Student: How does this minibinder sit on its target, an XRE family transcriptional regulator from Bacillota?

Target: MIGDRLKMLRKEKGLTMKEIGEIIGVSDAAWTKYEKNRAEPSIESLIKIADYFQVSLDFLLGRTNIREPQFVEEANIQSEFLKEFEWSKIGDPSQMYFLVENLSTSIRKYNEHKVTELELQLLLKTISDVVLYFNTLAELKEKYKSITKEVLTEHRKTLSQIIEDLNNILEEAYKDILDGKK

Starting binder: SEFLKVLRLITEADARRVERNLELVNKFKARADKAKAEGDDEAARENMMGHFYFRQLYRAQVPELLSLYDYYARKLAEAGESDDEFLASRGRFQ

Predicted complex (target, then binder):
């Protein structure tokens, strides 16, 4: 498994086995064994290989298809976040996995320059605001064991304002594209 | 730049929502105090619920809003631009 990825990475850089061996600090014979899965690199060598090729250790080890370390850090944050949930209290855990997966995809697209910094920031800000409002409603219900109609009405108005603000900002952010067709 | 214009709009929209929530904090508190002075404990309690809700929102929102102002100010400086009147409005939340 690791041998195929090592061979791919070496060839992408146009390096001979001798050249990559010199870079990593191993013999060309040792590197050849790594590519053929006849020997495993040491932990120290794996770190040097990952650092040189700018790939994650999880990618080298076949635990992911995500090559870039920053995207693996994104996935690791996702895993730690999920460990804190008491899954028996989340009625349908697939909804939580879906939410986390969608957010991670947006961050990945930003890192791939397919989503602008502004688009990502606006998305995350909007989600944070909505989550905050629902969390605060839960705090109110916990403290008072009830909700008044007036508080619920103001809560609904605030949620509507968040979406209205999002839409107005998106219109401005895409104004040149929209106006270019006139 | 278009980046700076949109970032300003994000910050400005957030500031307006935070200001509105502060207005509601004060509105509900004043109504709760008046109801308490009149001996209407049920109305006082209901208005304190509104006060609590918007106070919690306001307290959580202010740090993020200040961070948005600071980020915008940094991006302005990087671009060699200024927006002193808008950035001065940050002081309303400190």
């Amino acid at each position: 498994m690791i041998g195929d990825r090592l061979k791919m990475l070496r060839k992408e850089k146009g390096l001979t086995m001798k050249e990559i061996g010199e870079i990593i600090g191993v013999s060309d014979a040792a590197w050849t064994k790594y590519e053929k899965n006849r020997a495993e690199p040491s932990i120290e060598s794996l770190i040097k290989i990952a650092d040189y090729f700018q790939v994650s250790l999880d990618f080298l080890l076949g635990r992911t298809n995500i090559r870039e370390p920053q995207f693996v850090e994104e996935a690791n944050i996702q895993s730690e976040f999920l460990k804190e949930f008491e899954w028996s209290k989340i009625g349908d855990p697939s909804q939580m996995y879906f939410l986390v997966e969608n957010l991670s995809t947006s961050i990945r697209k930003y890192n791939e320059h397919k989503v602008t910094e502004l688009e990502l920031q606006l998305l995350l800000k909007t989600i944070s605001d909505v989550v905050l409002y629902f969390n605060t409603l839960a705090e109110l219900k916990e403290k008072y064991k009830s909700i008044t109609k007036e508080v619920l009405t103001e809560h609904r108005k605030t949620l509507s304002q968040i979406i209205e603000d999002l839409n107005n900002i998106l219109e401005e952010a895409y104004k040149d594209i929209l106006d270019g067709k006139k | 730049s278009e980046f700076l214009k949109v970032l300003r709009l994000i910050t400005e929209a957030d500031a307006r929502r935070v200001e509105r929530n502060l207005e509601l904090v004060n509105k509900f508190k004043a109504r709760a105090d008046k109801a308490k002075a009149e001996g209407d404990d049920e109305a006082a309690r209901e208005n304190m619920m509104g006060h609590f809700y918007f106070r919690q929102l306001y307290r959580a929102q202010v740090p993020e809003l200040l961070s948005l102002y600071d980020y915008y100010a940094r991006k302005l400086a990087e671009a060699g631009e200024s927006d002193d009147e808008f950035l001065a409005s940050r002081g309303r939340f400190q």

Tutor: Every structure and binding effect here is a model's prediction, with no assay behind it. The binder lays two helices against a mostly helical surface. On the first, V6 and I10 cover target L118, L122 and I169, while D14 and R17 pair with opposite charges. On the second, M49, F52 and Y53 fill a largely hydrophobic patch around target L140, Y144 and V151. This design is our first incumbent, the best so far.

Student: Do E to L at position 46, G to S at 50 and Y to D at 53 affect binding?

Tutor: They seem to: predicted binding weakens greatly. Binder L46 loses target T148, which S50 only grazes. D53 keeps the hydrogen bond to target H155 but trades the ring's broad packing for contact with L140. Burying a carboxylate there is probably costly, though that swap isn't isolated.

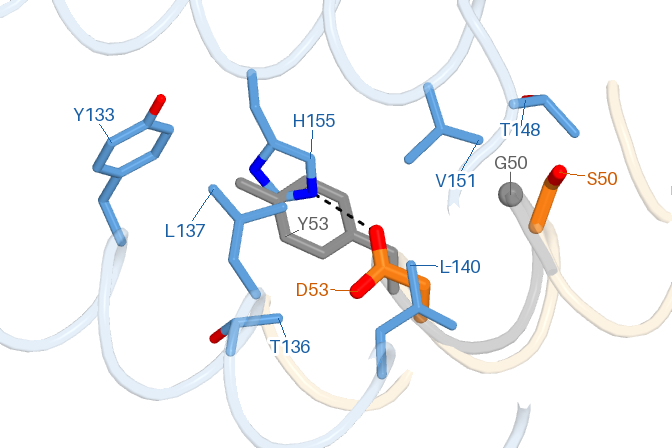
Y to D at 53 and G to S at 50 near target L140, V151 and H155, with old side chains gray, new ones orange and target residues blue. The close-ups each come from a single predicted structure, whose polar contacts are dashed; the text follows the consensus of the predictions, so the two can differ.

Student: Imagine only M to G at position 49. How would affinity compare?

Tutor: It is predicted to be lower. Binder M49 reaches target L140, Y144 and the loop from S146 to T148, whereas glycine just brushes L140. Binder F52 also loses much of its packing, so methionine may support its neighbor in this design.

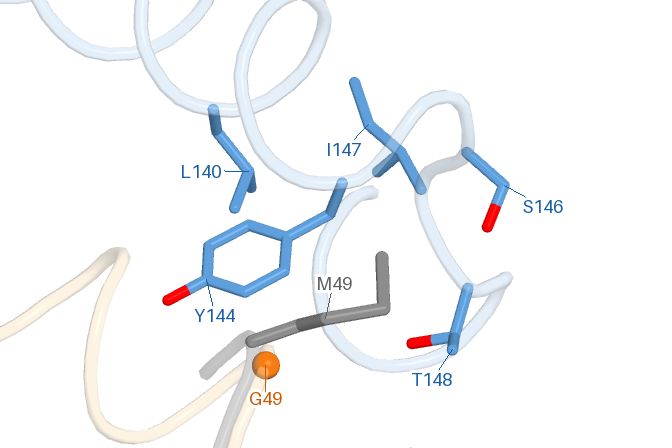
M to G at 49 beside target L140, Y144 and T148.

Student: Does the mutant with E to M at position 2, N to D at 21 and L to Q at 57 lose affinity?

Tutor: No, predicted affinity is preserved. Binder M2 replaces a like-charge encounter with packing against target E172. D21 loses the hydrogen bond to target Y133, while Q57 leaves target L132 and hydrogen-bonds to T136. Gains and losses may cancel.

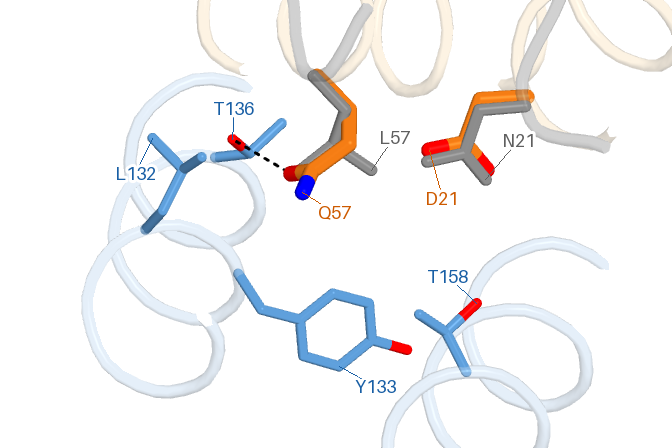
L to Q at 57 and N to D at 21 near target L132, Y133 and T136.

Student: Is F to H at position 52 predicted to improve on the incumbent?

Tutor: No, it is a step backward. Phenylalanine lies against target E139, L140, K143 and Y144, while histidine only skims Y144. The smaller, more polar ring apparently covers this surface poorly.

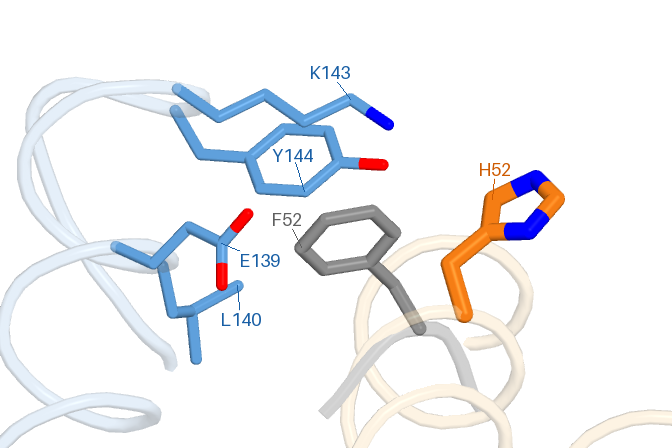
F to H at 52 beside target E139, L140, K143 and Y144.

Student: Tell me whether E to K at position 2, M to I at 49 and Y to F at 53 affect binding.

Tutor: They don't appear to in the prediction. Binder K2 hydrogen-bonds to the backbone of target A173, I49 keeps only target Y144, and binder F52 loses some packing. F53 cannot hydrogen-bond to target H155 but still fills the patch, suggesting that the ring matters more than the hydroxyl.

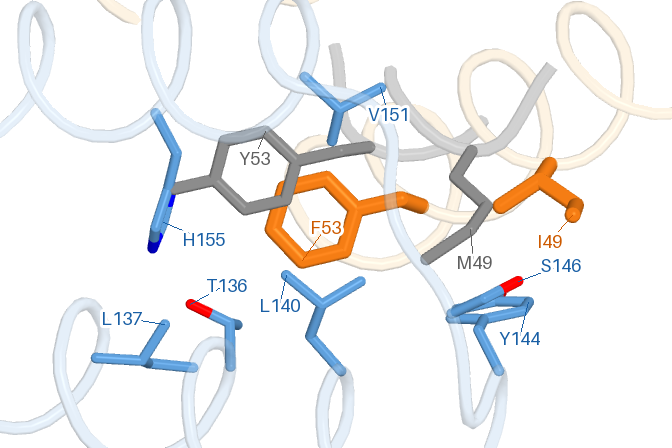
Y to F at 53 and M to I at 49 near target L140, Y144 and H155.

Student: Suppose the only swap is I to L at position 10. Where does affinity land?

Tutor: It is expected to be roughly unchanged. Both side chains rest on target L122 and I169, which seem to accept either hydrophobic shape.

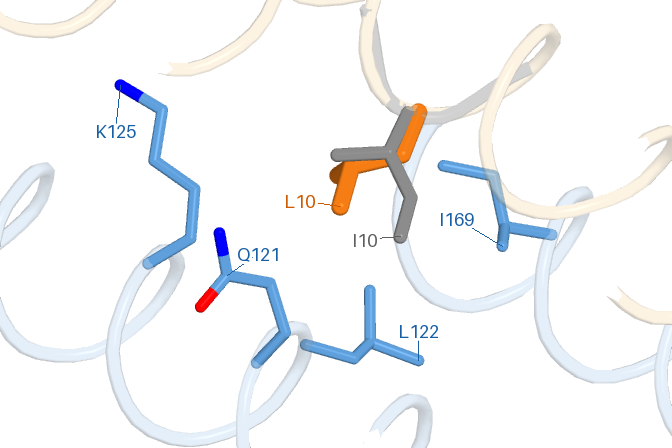
I to L at 10 beside target L122 and I169.

Student: Does M to D at position 48 cost affinity?

Tutor: No, it gains predicted affinity, and this mutant becomes the incumbent. Both residues make only glancing contact with target Y144, and binder Y53 loses its packing against target H155. The contacts don't explain the gain.

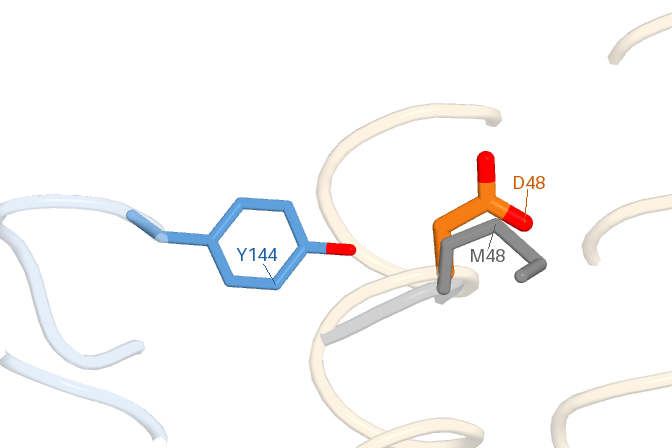
M to D at 48 near target Y144.

Student: With D48 carried forward, is G to N at position 50 an improvement?

Tutor: No, the two are predicted to be roughly equal. Glycine hardly reaches target V151, while asparagine meets target T148 and hydrogen-bonds to it. Binder K27 loses its salt bridge to target E150, however, which may offset that.

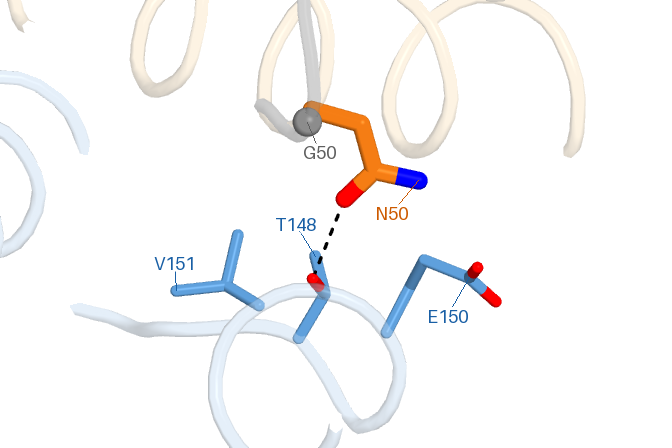
G to N at 50 near target T148, E150 and V151.

Student: Does binding change with R to T at position 45, F to H at 54 and E to W at 64?

Tutor: It seems to: modelled binding is far weaker. Binder T45 loses the hydrogen bond to the backbone of target Y144, and W64 rests on target S128, giving up the salt bridge to K125. H54 adds a hydrogen bond to target E154. The lost polar links may matter, but the blame can't be divided.

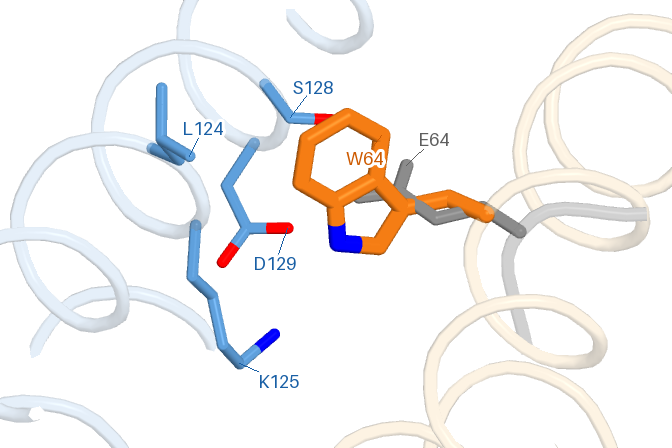
E to W at 64 near target K125, S128 and D129.

Student: Picture the incumbent with just Q to K at position 56. How does it compare?

Tutor: Predicted affinity is comparable. A hydrogen bond to target E139 becomes a salt bridge. Charged groups pay to shed water, which may cancel the added attraction.

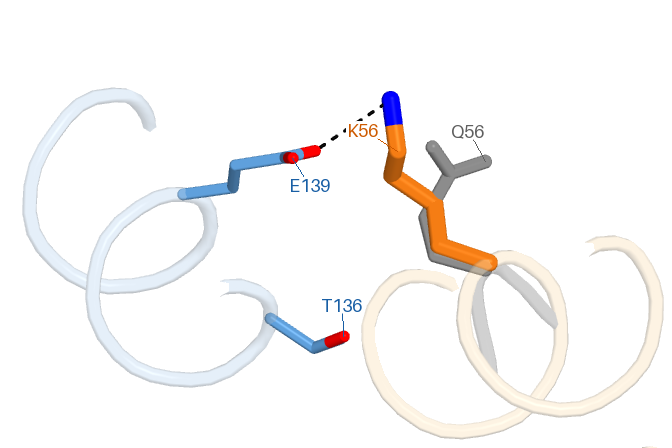
Q to K at 56 beside target T136 and E139.

Student: Is affinity lost with Q to A at position 61?

Tutor: Yes, a loss is predicted. Glutamine hydrogen-bonds to target Y133, while alanine merely grazes target L132. Binder N21 loses its bond to Y133 too. An earlier mutant tolerates losing that N21 bond, so Q61 looks like the more important partner.

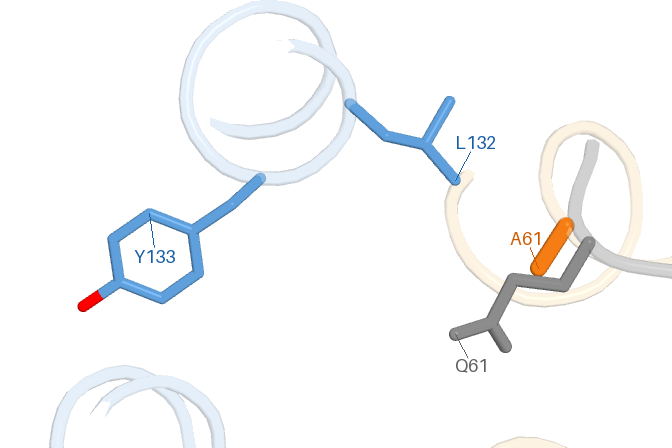
Q to A at 61 beside target L132 and Y133.

Student: Would K to R at position 5, L to E at 9 and R to E at 16 be an improvement?

Tutor: No, they are a predicted step backward. Binder R5 forms a salt bridge with target E172, but E9 puts a negative charge beside that same glutamate, where leucine provides packing. E16 loses a faint contact with target D165. Repulsion is a plausible cause, though no swap is isolated.

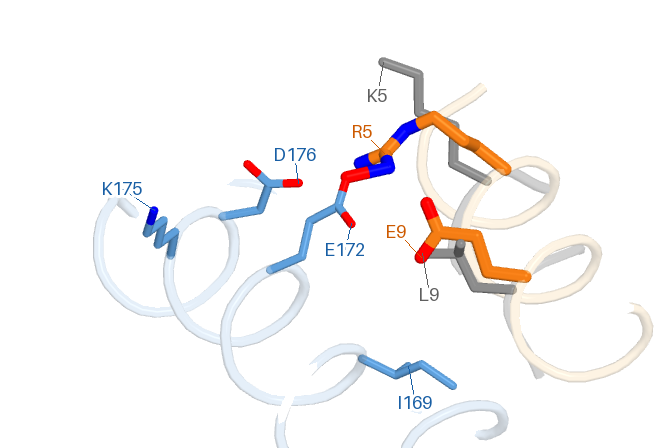
K to R at 5 and L to E at 9 near target I169, E172 and K175.

Student: Do E to Q at position 2, G to N at 50 and Q to K at 56 affect binding?

Tutor: They seem to: predicted binding improves, and all three join D48 in the new incumbent. Binder Q2 removes a negative charge near target E172 and D176 and hydrogen-bonds to the backbone of E172 and A173. N50 bonds to target T148 and E150, and K56 pairs with target E139. Those last two swaps are neutral separately, but Q2 never appears alone, so the gain belongs to the combination.

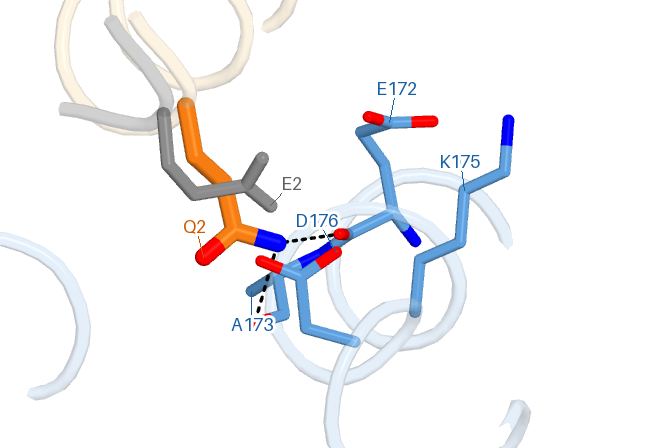
E to Q at 2 near target E172, A173 and D176.

Student: Imagine adding L to K at position 9, R to V at 45 and N to Y at 50. How would affinity compare?

Tutor: It is computed to be much lower. Binder K9 loses target I169, V45 loses the backbone bond to target Y144, and Y50 leaves target T148 to lie against E150 and V151. Positions 9 and 45 also change in earlier losing mutants, which is suggestive but doesn't single out either.

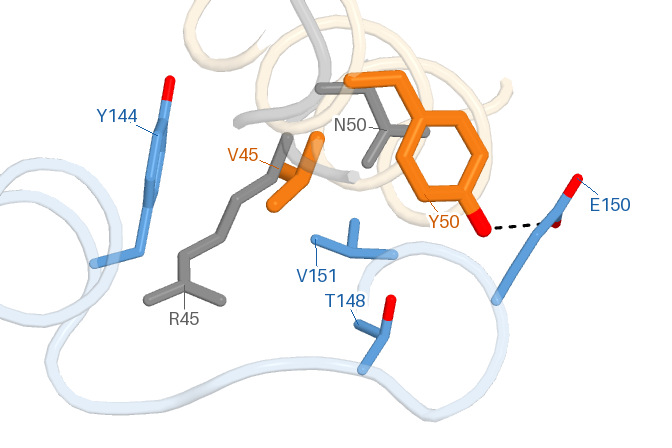
N to Y at 50 and R to V at 45 near target Y144, T148 and E150.

Student: Does this incumbent lose affinity with M to G at position 49?

Tutor: No, predicted affinity holds. Glycine again gives up methionine's packing, but binder F52 now keeps its contacts. Binder R45, E46 and N50 also gain packing against target Y144, T148 and V151, respectively. The neighbors appear to compensate in this background.

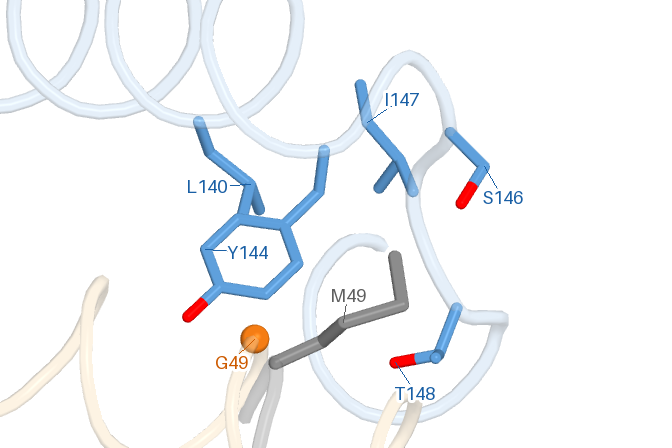
M to G at 49 near target L140, Y144 and S146.

Student: Is Q to S at position 94 predicted to be an improvement?

Tutor: No, it is about equal. This is the binder's last residue, in a loop, and neither side chain makes lasting contact with the target.

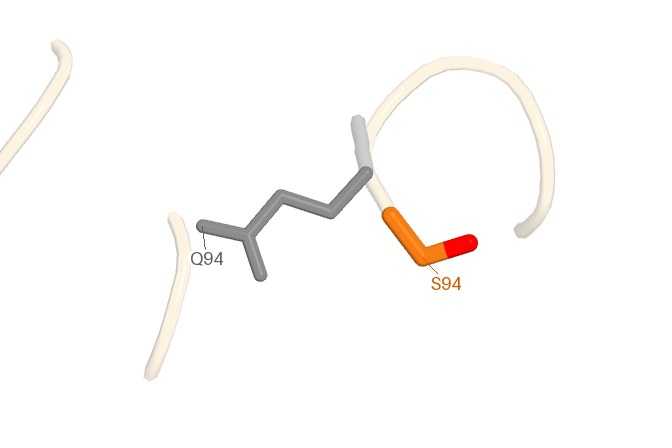
Q to S at 94, with no target residue close enough to draw.

Student: Tell me whether E to Q at position 12, R to H at 20 and M to G at 49 affect binding.

Tutor: They don't appear to in the model. Binder position 12 stays clear of the target, and H20 replaces a salt bridge to target E154 with a hydrogen bond. G49 sheds packing, perhaps balanced by binder R45 settling against target Y144 and binder R17 against target Y133 and T158.

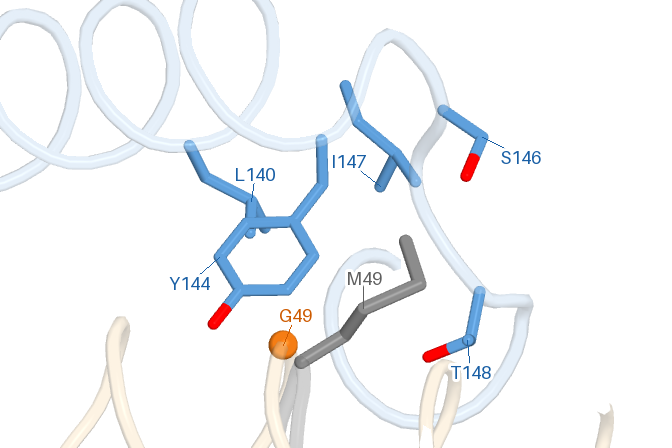
M to G at 49 beside target L140, Y144 and I147.

Student: Consider L to V at position 24, F to L at 52 and F to L at 54. How would affinity compare?

Tutor: It is predicted to be far lower, and the binder shifts on the target. Binder V24 still meets target E154, L54 moves from E154 to target L140, and L52 loses its hold altogether. Binder R17 also loses its salt bridge to target D165. This fits a need for phenylalanine at 52, although three side chains shrink together.

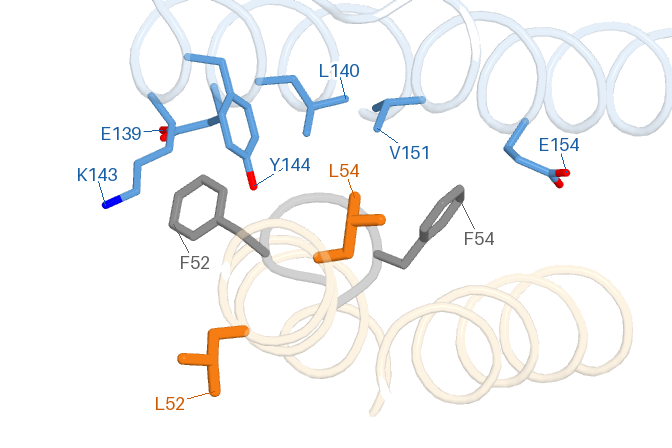
F to L at 52 and 54 near target L140, Y144 and E154.

Student: Which design comes out best overall?

Tutor: It carries E to Q at position 2, M to D at 48, G to N at 50 and Q to K at 56. It is predicted to bind far better than the start, with a confidently modelled interface.

Final binder: SQFLKVLRLITEADARRVERNLELVNKFKARADKAKAEGDDEAARENDMNHFYFRKLYRAQVPELLSLYDYYARKLAEAGESDDEFLASRGRFQ

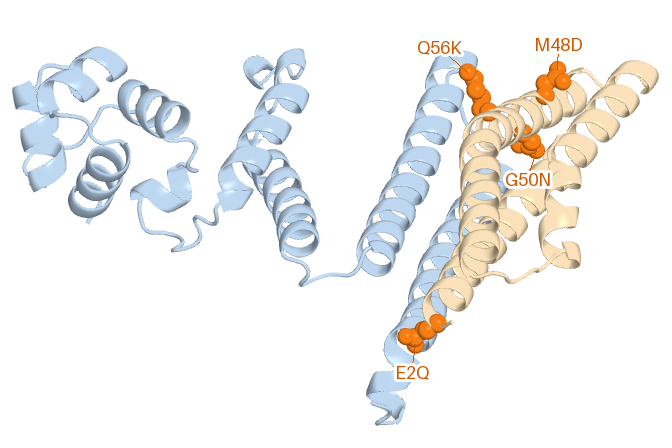
The whole final complex, with the target pale blue, the binder pale orange and side chains that differ from the start as orange spheres.

Student: So what does this target want from a binder?

Tutor: The predictions favor phenylalanine at binder position 52 and an aromatic ring at 53, covering the patch around target L140, with glutamine at 61 to hydrogen-bond to target Y133. Binder position 10 takes isoleucine or leucine, and the need for methionine at 49 depends on the background. They also favor aspartate at 48, for unclear reasons, and binder Q2, N50 and K56 together as polar partners for the target's backbone and acidic side chains.

They argue against histidine at binder position 52 and alanine at 61. With less certainty, because the evidence comes from combined swaps, they discourage a charge at 9 or 53, smaller side chains in the aromatic cluster, and giving up the polar links of binder R45 and E64.